# Reading a mixed surface: an antibody on a Gemella EIIA-type domain

The patch this antibody covers is a patchwork. Helices supply arginines, lysines and glutamates, strands add a few greasy side chains, and the loops between them mix both kinds. A binder here has to pair charges and also bury oil. The target is a PTS EIIA type-2 domain-containing protein from Gemella, and the binder is an antibody Fv with a heavy and a light chain.

Target sequence: MAMKFRVFNNEKKVRLEDIYIDVARYLESNSWIFSKQIFLKDLETREELGCIKVDENFYLPHLVNNNIKENIVVRVDDFEDDVLFILIKENDKEAENKARNIVRNLLIENKRNIILKSNKKKFEEISKYV

Starting binder: VH: QVQLQQSGPELVRPGASVKMSCKASGYSITGGDMHWVKQRPGQALEWIGMIDPLKGTTTLNQKFRGKATLNVDKSSNTAYMQLSSLTSEDSAVYYCARRLFDITYWGQGTTLTVSS VL: DIQMTQSPASLSASVGETVTITCRASENIRKAVTWYQQKQGKSPQLLVYNANKLGEGVPSRFSGSGSGTQFSLKINSLQPEDFGGYFCQHPLRRSWTFGGGTKLEVK

The predicted pose of the binder on its target:
């Protein structure tokens, strides 16, 4: 599979901006992005183009660029809202198509719950179920 | 599947008001901003404004301030636009549109004819 | 406000020809451009998003390019169903800007 699925456990942060900082560090420490500073700036720039809040209590921050080293979806657990990062390498058409399918499934309520509410093990093998 | 269903055509007199609807199906109306767009026959698309359905806050193109009012009814999963003080210049097709991720989904349009 | 200048306003071509439509932004908008096809009496249909990403189900004869202030939509080997209207868009959350449109007519 060309795309990774990972759960990130929130460490008692209450603001979304603090979640971004923690996830950026997590991604950089795993070498899944080149720079956490660029990642955070990219998220800020992306929000200028449209709201990333896709439902009450659900945020879908997403990036497609050359700072992304690995195609990865990160679900944040232990936060009051659902947060799902979709991060795609620049010019990876297969991964972009998979990301589009994930977003489509997030629009269908029972498939959304498989993605957002499944346990860590099931989420990290989500491609088998969706 | 994501679908935006708009209300049917309207024929109204100058000076009246009209309220048109845009019903979302396959997903919640609260998931992302709802935009409204005007298109007169043979003309380019013109952005009217947007509403944040969670906060109820709106941003309107300055041209449409005082003309358009945007609302959302979460319980019926429906967005509304009211146009007031209608003139023949308001005769157009009106679209609702929703941006989700980097993709925009469009309603089928509502035709408004303002004639004496 | 950002302006999008689209050209040409109208274009005549034959089936099998290749055409290019352009949009210029009044300032650097990176790759935030969407291209639509619009048939008479129909709502816009997505062709290209983020300047060069092909929409789902869109034929590969369509392509987008550009970054910064200059953007193009190219249609290779026109088919009969390709005649109609085309628009570019810059979709800021609180300000959508559309190009003036291009009418592509059969010669």
């Amino acid at each position: 599979m060309a795309m990774k699925f990972r759960v990130f456990n929130n460490e008692k942060k209450v603001r979304l901006e603090d979640i971004y900082i923690d996830v950026a560090r997590y991604l950089e420490s795993n070498s899944w992005i080149f720079s956490k500073q660029i990642f955070l700036k990219d998220l800020e720039t992306r929000e200028e183009l449209g709201c990333i809040k896709v439902d009450e209590n659900f945020y879908l921050p997403h990036l497609v660029n050359n700072n992304i080293k690995e195609n990865i979806v990160v679900r944040v657990d232990d936060f009051e809202d659902d947060v799902l990062f979709i991060l795609i390498k620049e010019n990876d058409k297969e991964a972009e198509n998979k990301a589009r399918n994930i977003v489509r499934n997030l629009l269908i309520e029972n498939k959304r719950n498989i993605i957002l509410k499944s346990n860590k093990k099931k989420f990290e093998e989500i491609s088998k179920y969706v | 599947q994501v679908q935006l269903q708009q209300s049917g055509p309207e024929l109204v007199r100058p000076g009246a008001s009209v309220k048109m609807s845009c019903k979302a199906s396959g997903y919640s109306i609260t998931g992302g901003d709802m935009h409204w767009v005007k298109q007169r026959p043979g003309q380019a698309l013109e952005w009217i404004g947007m509403i944040d359905p969670l906060k109820g806050t709106t941003t309107l193109n300055q041209k449409f301030r005082g003309k358009a009012t945007l609302n959302v009814d979460k319980s019926s999963n429906t967005a509304y636009m009211q146009l007031s003080s209608l003139t023949s210049e308001d005769s157009a097709v009106y679209y609702c549109a929703r941006r989700l991720f980097d993709i925009t989904y469009w309603g089928q349009g509502t035709t408004l004819t303002v004639s004496s | 406000d950002i302006q999008m200048t689209q050209s040409p306003a109208s274009l005549s071509a034959s089936v099998g020809e290749t055409v290019t439509i352009t949009c210029r932004a009044s300032e650097n908008i990176r790759k935030a451009v969407t291209w639509y096809q619009q048939k008479q009496g129909k709502s816009p249909q997505l062709l290209v998003y983020n300047a060069n990403k092909l929409g789902e189900g869109v034929p590969s004869r369509f392509s987008g390019s550009g970054s910064g202030t200059q953007f193009s939509l190219k249609i290779n080997s026109l088919q009969p169903e390709d005649f109609g209207g085309y628009f570019c868009q810059h979709p800021l959350r609180r300000s959508w800007t559309f190009g003036g449109g291009t009418k592509l007519e059969v010669k």

Numbers run sequentially along each chain shown, not by an antibody scheme. All the structures and binding effects below are presumably sensible guesses from a structure prediction model; nothing was measured.

At the start, heavy Asp102 pairs with target Arg46, light Glu56 with target Arg104, and heavy Leu54 lies against target Lys53 and Glu56. Each mutant below is compared with the baseline, the best binder so far.

## The first two heavy loops

The first replacement is heavy isoleucine 29 to phenylalanine, in the first heavy loop. The isoleucine has no steady contact with the target. The binder bearing phenylalanine is predicted to outperform the baseline, so it becomes the new one. Phe29 makes no steady contact either. Its neighbors do: heavy Ser28 now hydrogen-bonds to target Asp55, and Gly32 bonds backbone to backbone with target Lys53. The benefit is probably indirect, through the loop's position.

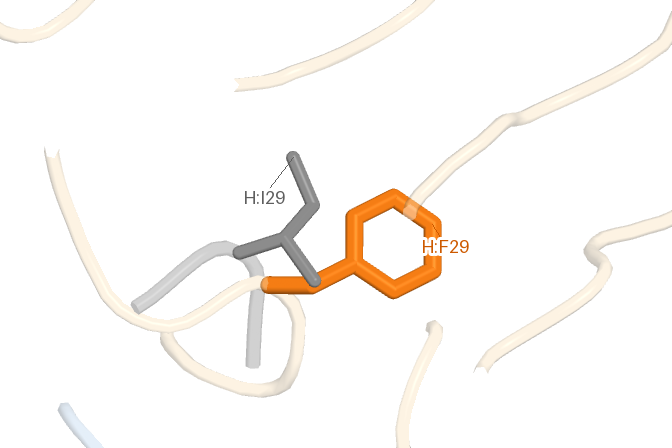
Heavy isoleucine 29 to phenylalanine, with the old side chain gray and the new one orange; target residues are blue in these close-ups, but none is near enough to be drawn here. Each close-up shows one of several predicted models, with close polar atoms joined by dashes; the text goes by what most predictions agree on, which may be fewer bonds.

Next is heavy leucine 54 to valine, in the second loop, where leucine packs against target Lys53 and Glu56. The predicted effect on binding, judged against the baseline, is a reduction, and the baseline stays. Val54 keeps Lys53 but loses Glu56, and heavy Tyr27 gives up its contacts with target Val54. A shorter side chain probably covers less here.

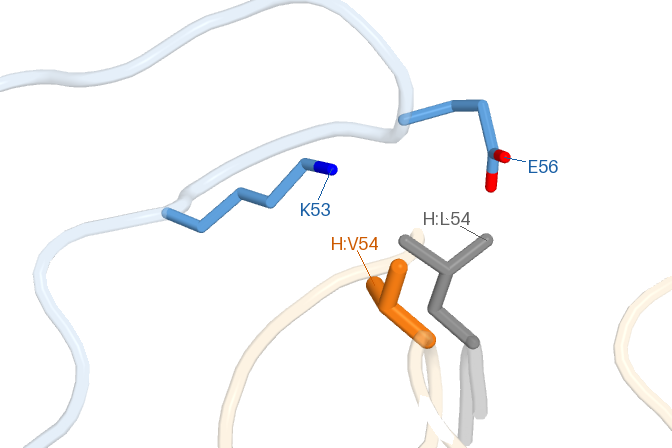
Heavy leucine 54 to valine, beside target Lys53 and Glu56.

The next mutant carries three replacements: heavy glycine 31 to tyrosine, heavy aspartate 52 to glutamate, and light arginine 93 to lysine. Gly31 sits close to target Lys53, Val54 and Asp55, Asp52 forms a salt bridge with target Lys53, and light Arg93 lies on target Gly50 and Cys51 with a backbone bond to Glu48. What follows for binding is a large predicted impairment, so the mutant is dropped. Tyr31 gains packing on target Val54, Val103 and Leu107, and light Lys93 keeps the old contacts, but Glu52 loses its salt bridge. That lost charge pair may matter, though the three changes can't be separated.

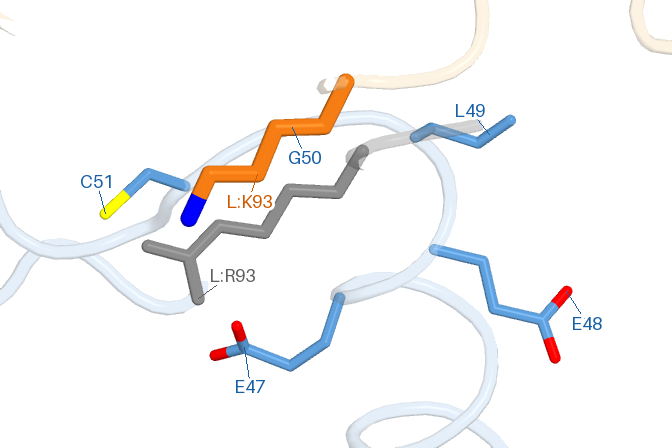
Light arginine 93 to lysine, near target Glu47, Glu48, Leu49, Gly50 and Cys51.

Two replacements come together next: heavy glycine 31 to asparagine and heavy aspartate 33 to tyrosine. Gly31 is again near target Lys53, Val54 and Asp55, and Asp33 just reaches Cys51. Here's what the pair is expected to do to this binder: it lowers affinity sharply. The baseline is unchanged. The model can't place the new side chains with confidence, so no contact explains the drop. Added bulk may crowd the loop, but that is a guess.

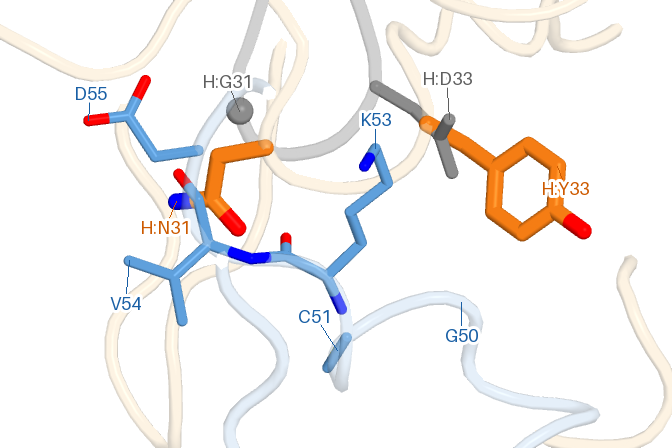
Heavy glycine 31 to asparagine and aspartate 33 to tyrosine, near target Gly50, Cys51, Lys53, Val54 and Asp55.

## Heavy loop one and the light-chain edge

This mutant pairs heavy serine 28 to threonine with light lysine 53 to serine. Heavy Ser28 hydrogen-bonds to target Asp55, while light Lys53 forms a salt bridge with target Glu96. The binder bearing both is predicted to outperform the baseline and replaces it. Thr28 now bonds with the backbone of target Leu107 and with Arg112, light Ser53 keeps a hydrogen bond to Glu96, and heavy Lys74 pairs with target Glu56. The new polar contacts probably help, but credit belongs to the pair.

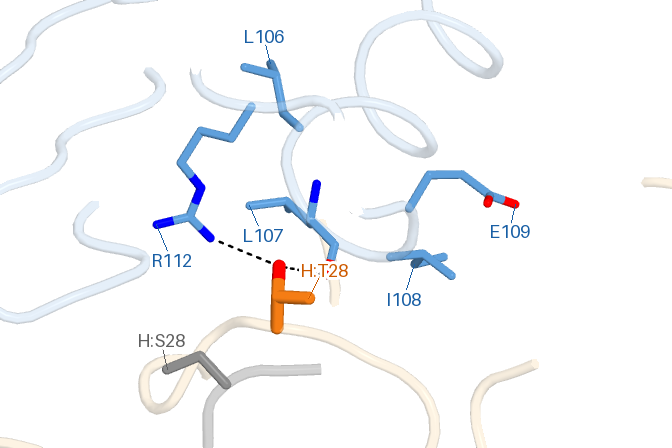
Heavy serine 28 to threonine, near target Leu106, Leu107, Ile108, Glu109 and Arg112, with the old binder laid onto the new pose.

Three replacements follow: heavy tyrosine 27 to methionine, heavy arginine 99 to tyrosine, and light arginine 93 to asparagine. Tyr27 packs on target Ile108, Arg99 hydrogen-bonds to the backbone of target Leu49, and light Arg93 holds target Glu48, Gly50 and Cys51. The predicted effect on binding is a large reduction, and the baseline stands. Met27 still covers Ile108, but Tyr99 touches nothing steadily and light Asn93 keeps only a contact with target Leu49. Heavy Asp102 also loses its salt bridge with target Arg46. Fewer polar anchors probably explain much of this, without singling out one change.

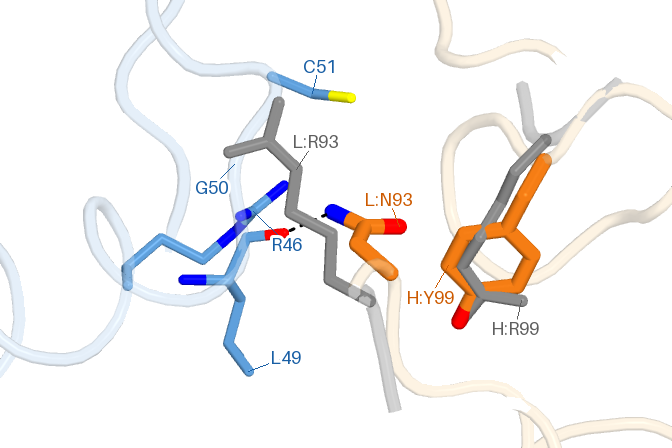
Light arginine 93 to asparagine and heavy arginine 99 to tyrosine, near target Arg46, Leu49, Gly50 and Cys51, with the old binder laid onto the new pose.

Now the light chain alone changes, by arginine 30 to tyrosine and serine 53 to tryptophan. Arg30 forms a salt bridge with target Asp42, and Ser53 hydrogen-bonds to Glu96. What follows for binding is a predicted impairment, and the mutant isn't kept. Tyr30 has no steady contact, while Trp53 lies against Glu96. Trading charge and polarity for aromatic surface probably suits this charged edge poorly, but the two changes came together.

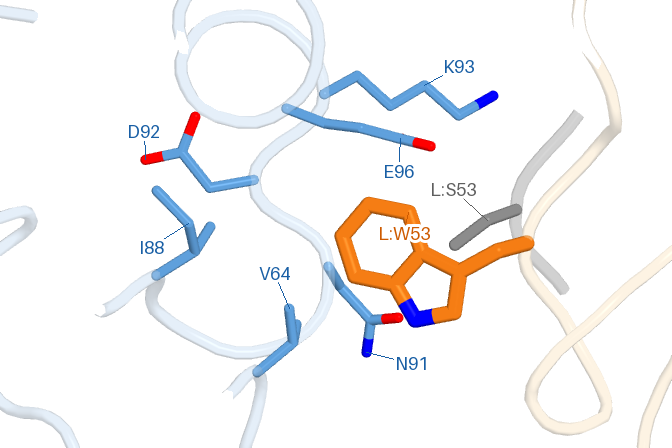
Light serine 53 to tryptophan, near target Val64, Ile88, Asn91, Asp92, Lys93 and Glu96.

## Heavy position 29 and light position 91

Back in the first heavy loop, phenylalanine 29 changes to leucine. The phenylalanine packs on target Leu107. Here's what the replacement is expected to do to this binder: it raises affinity, and the baseline moves on. Leu29 packs on Val54, Asp55, Leu107 and Arg112, and heavy Tyr27 joins it on Leu107. Wider contact probably helps. Being aliphatic isn't enough in itself, since isoleucine trailed phenylalanine here in an earlier baseline.

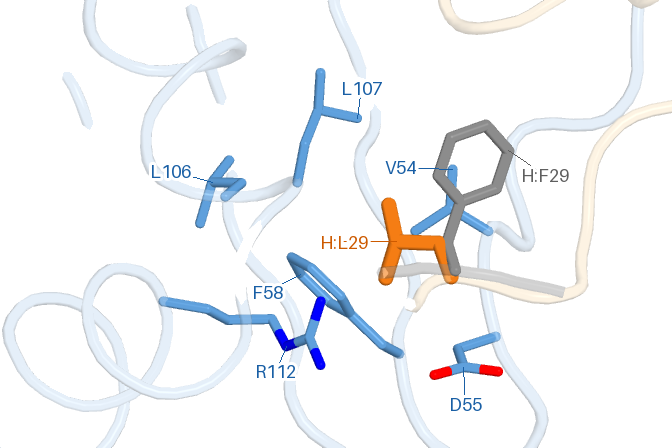
Heavy phenylalanine 29 to leucine, near target Val54, Asp55, Phe58, Leu106, Leu107 and Arg112.

On the light chain, proline 91 to isoleucine changes a third-loop residue that only grazes target Leu49. The binder bearing it is predicted to underperform the baseline by a wide margin, and is set aside. Ile91 does pack on Leu49, yet heavy Thr28 loses its side-chain bond to the Leu107 backbone and heavy Asp102 its salt bridge with Arg46. Lost polar contacts elsewhere may outweigh the greasy gain, but why they go isn't clear.

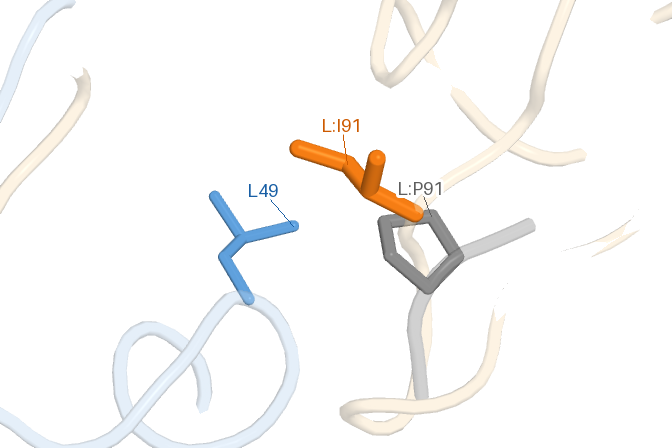
Light proline 91 to isoleucine, beside target Leu49.

## The third heavy loop and its light-chain neighbors

Heavy leucine 100 to phenylalanine enlarges a side chain that brushes target Leu107. The predicted effect on binding, judged against the baseline, is a reduction, so leucine stays. Phe100 packs on Val54 and Leu107, and Asp102 finds a salt bridge with target Arg100. Against that, hydrogen bonds from heavy Thr28, Arg99 and Phe101 disappear. The larger ring may disturb its neighbors.

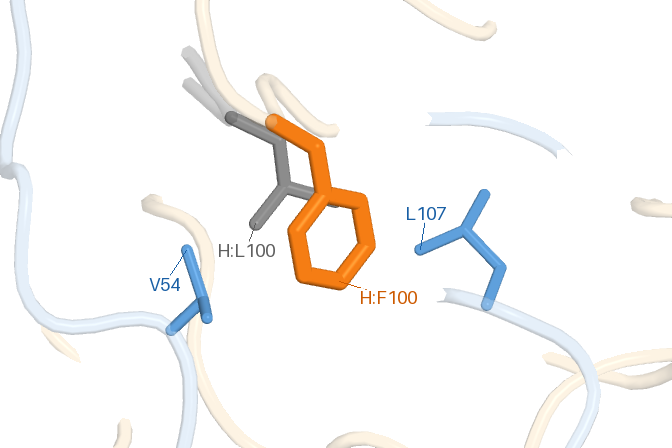
Heavy leucine 100 to phenylalanine, near target Val54 and Leu107.

Another triple mutant combines heavy phenylalanine 101 to tyrosine, light tyrosine 49 to leucine, and light leucine 92 to methionine. Phe101 packs on target Val54, Leu60 and Val103, light Tyr49 hydrogen-bonds to Arg100, and light Leu92 packs on Glu48. What follows for binding is a predicted enhancement, and all three carry forward. Tyr101 now covers His62, Ile86, Ala99, Arg100 and Val103; light Leu49 lies on Arg100, and light Met92 reaches both Glu48 and Leu49 of the target. The broader packing probably outweighs the lost Asp102 to Arg46 salt bridge, but the credit is shared.

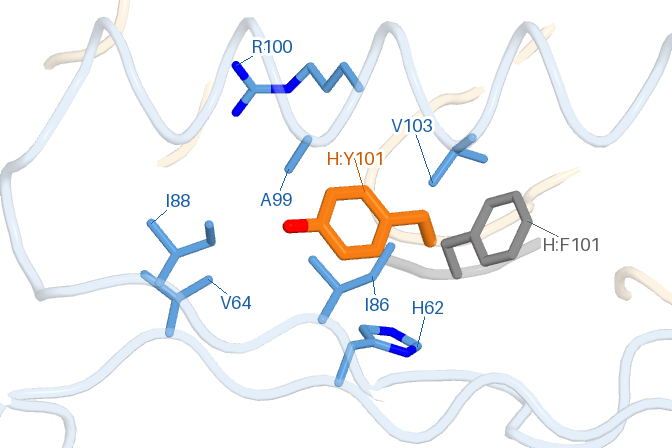
Heavy phenylalanine 101 to tyrosine, near target His62, Val64, Ile86, Ile88, Ala99, Arg100 and Val103.

## The light-chain rim and the loops opposite

Two light-chain replacements come next, asparagine 50 to lysine and arginine 93 to methionine. Asn50 sits near target Glu96 and Arg100. Arg93 forms a salt bridge with Glu47, bonds through its backbone to Glu48, and packs on nearby residues including Cys51. Here's what the pair is expected to do to this binder: it lowers affinity, and the baseline holds. Lys50 pairs with Glu96 but crowds the like-charged Arg100, while Met93 keeps some packing and loses the salt bridge. Unfavorable charge changes at both sites are a likely reason.

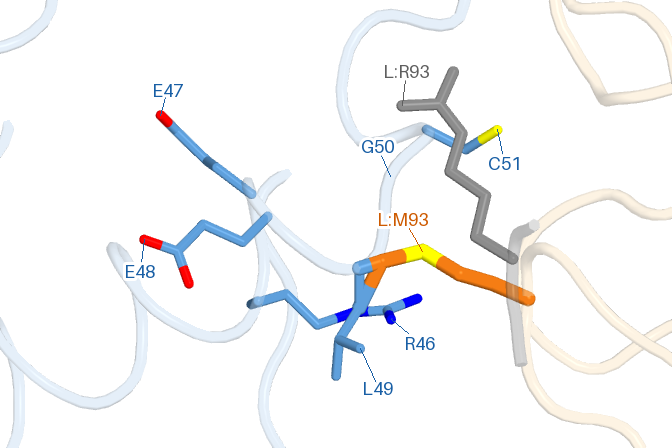
Light arginine 93 to methionine, near target Arg46, Glu47, Glu48, Leu49, Gly50 and Cys51.

On the heavy chain, glycine 31 to histidine is joined by aspartate 102 to glutamate. Gly31 bonds backbone to backbone with target Val54, and Asp102 forms a salt bridge with Arg100. The binder bearing both is predicted to underperform the baseline badly, and goes no further. His31 keeps the backbone bond and adds packing on Val54 and Asp55, and Glu102 keeps its salt bridge. What vanishes is heavy Thr28's bonding to Leu107 and Arg112, probably a real cost, whichever change causes it.

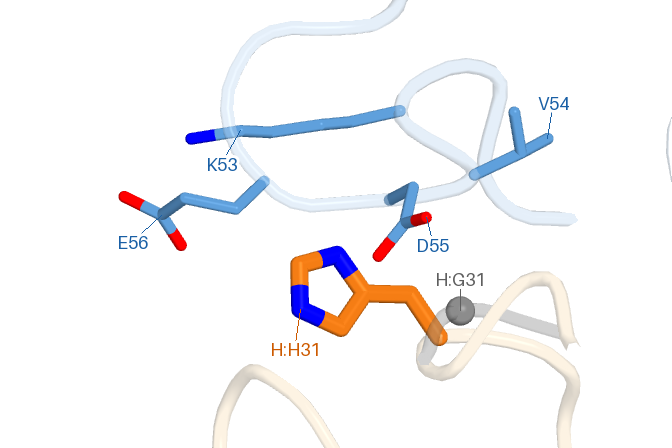
Heavy glycine 31 to histidine, near target Lys53, Val54, Asp55 and Glu56.

Light serine 53 to arginine returns to a residue lying loosely near target Lys93, Glu96 and Arg100. The predicted effect on binding, judged against the baseline, is neutral, so the serine version remains. Arg53 forms a salt bridge with Glu96 and packs on Val64, but sits near the like-charged Arg100. Gain and cost probably cancel.

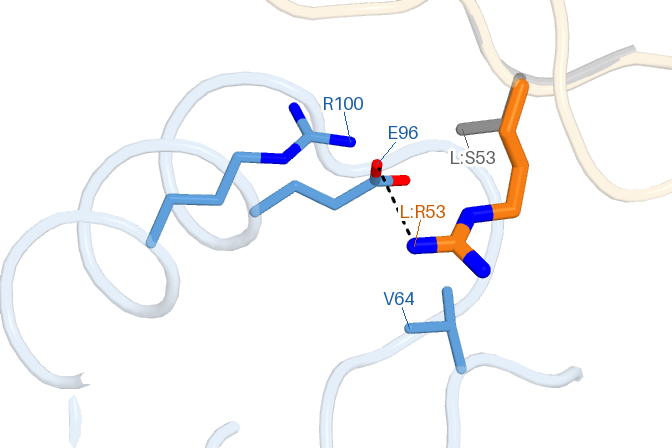
Light serine 53 to arginine, near target Val64, Glu96 and Arg100, with the old binder laid onto the new pose.

## The binder that leads

The overall best is the mutant that brought in heavy Tyr101, light Leu49 and light Met92, on top of heavy Thr28, heavy Leu29 and light Ser53. It is predicted to be far better than the start, with a confidently modelled interface.

Final binder: VH: QVQLQQSGPELVRPGASVKMSCKASGYTLTGGDMHWVKQRPGQALEWIGMIDPLKGTTTLNQKFRGKATLNVDKSSNTAYMQLSSLTSEDSAVYYCARRLYDITYWGQGTTLTVSS VL: DIQMTQSPASLSASVGETVTITCRASENIRKAVTWYQQKQGKSPQLLVLNANSLGEGVPSRFSGSGSGTQFSLKINSLQPEDFGGYFCQHPMRRSWTFGGGTKLEVK

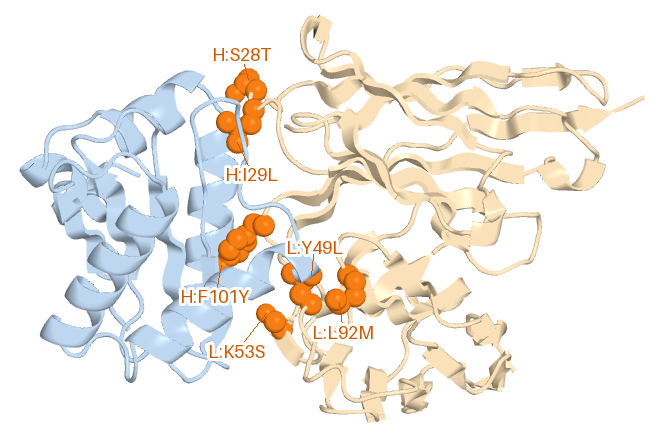
The whole final complex, target pale blue and binder pale orange, with the side chains that differ from the start as orange spheres.

## What this target wants from a binder

The predictions favor a greasy core ringed by polar contacts. In the heavy chain, leucine is favored at 29, over phenylalanine and isoleucine, to cover target Val54 and Leu107. Leucine is also favored at 54 over valine, and at 100 over phenylalanine. Tyrosine at 101 suits the patch around His62 and Val103, and threonine at 28 bonds well to Leu107 and Arg112, though both arrived with other changes.

Heavy 31 is best left as glycine: tyrosine, asparagine and histidine all appeared in much weaker mutants, always with company. An acid at heavy 102 can pair with target Arg100.

On the light chain, arginine at 93 looks worth keeping, since lysine, asparagine and methionine each came in weaker combinations. Proline at 91 is clearly favored over isoleucine. Position 53 is more tolerant, with serine and arginine about equal. The predictions advise against placing more positive charge near target Arg100 without a gain to pay for it, and against judging a replacement by its own new contacts while its neighbors lose theirs.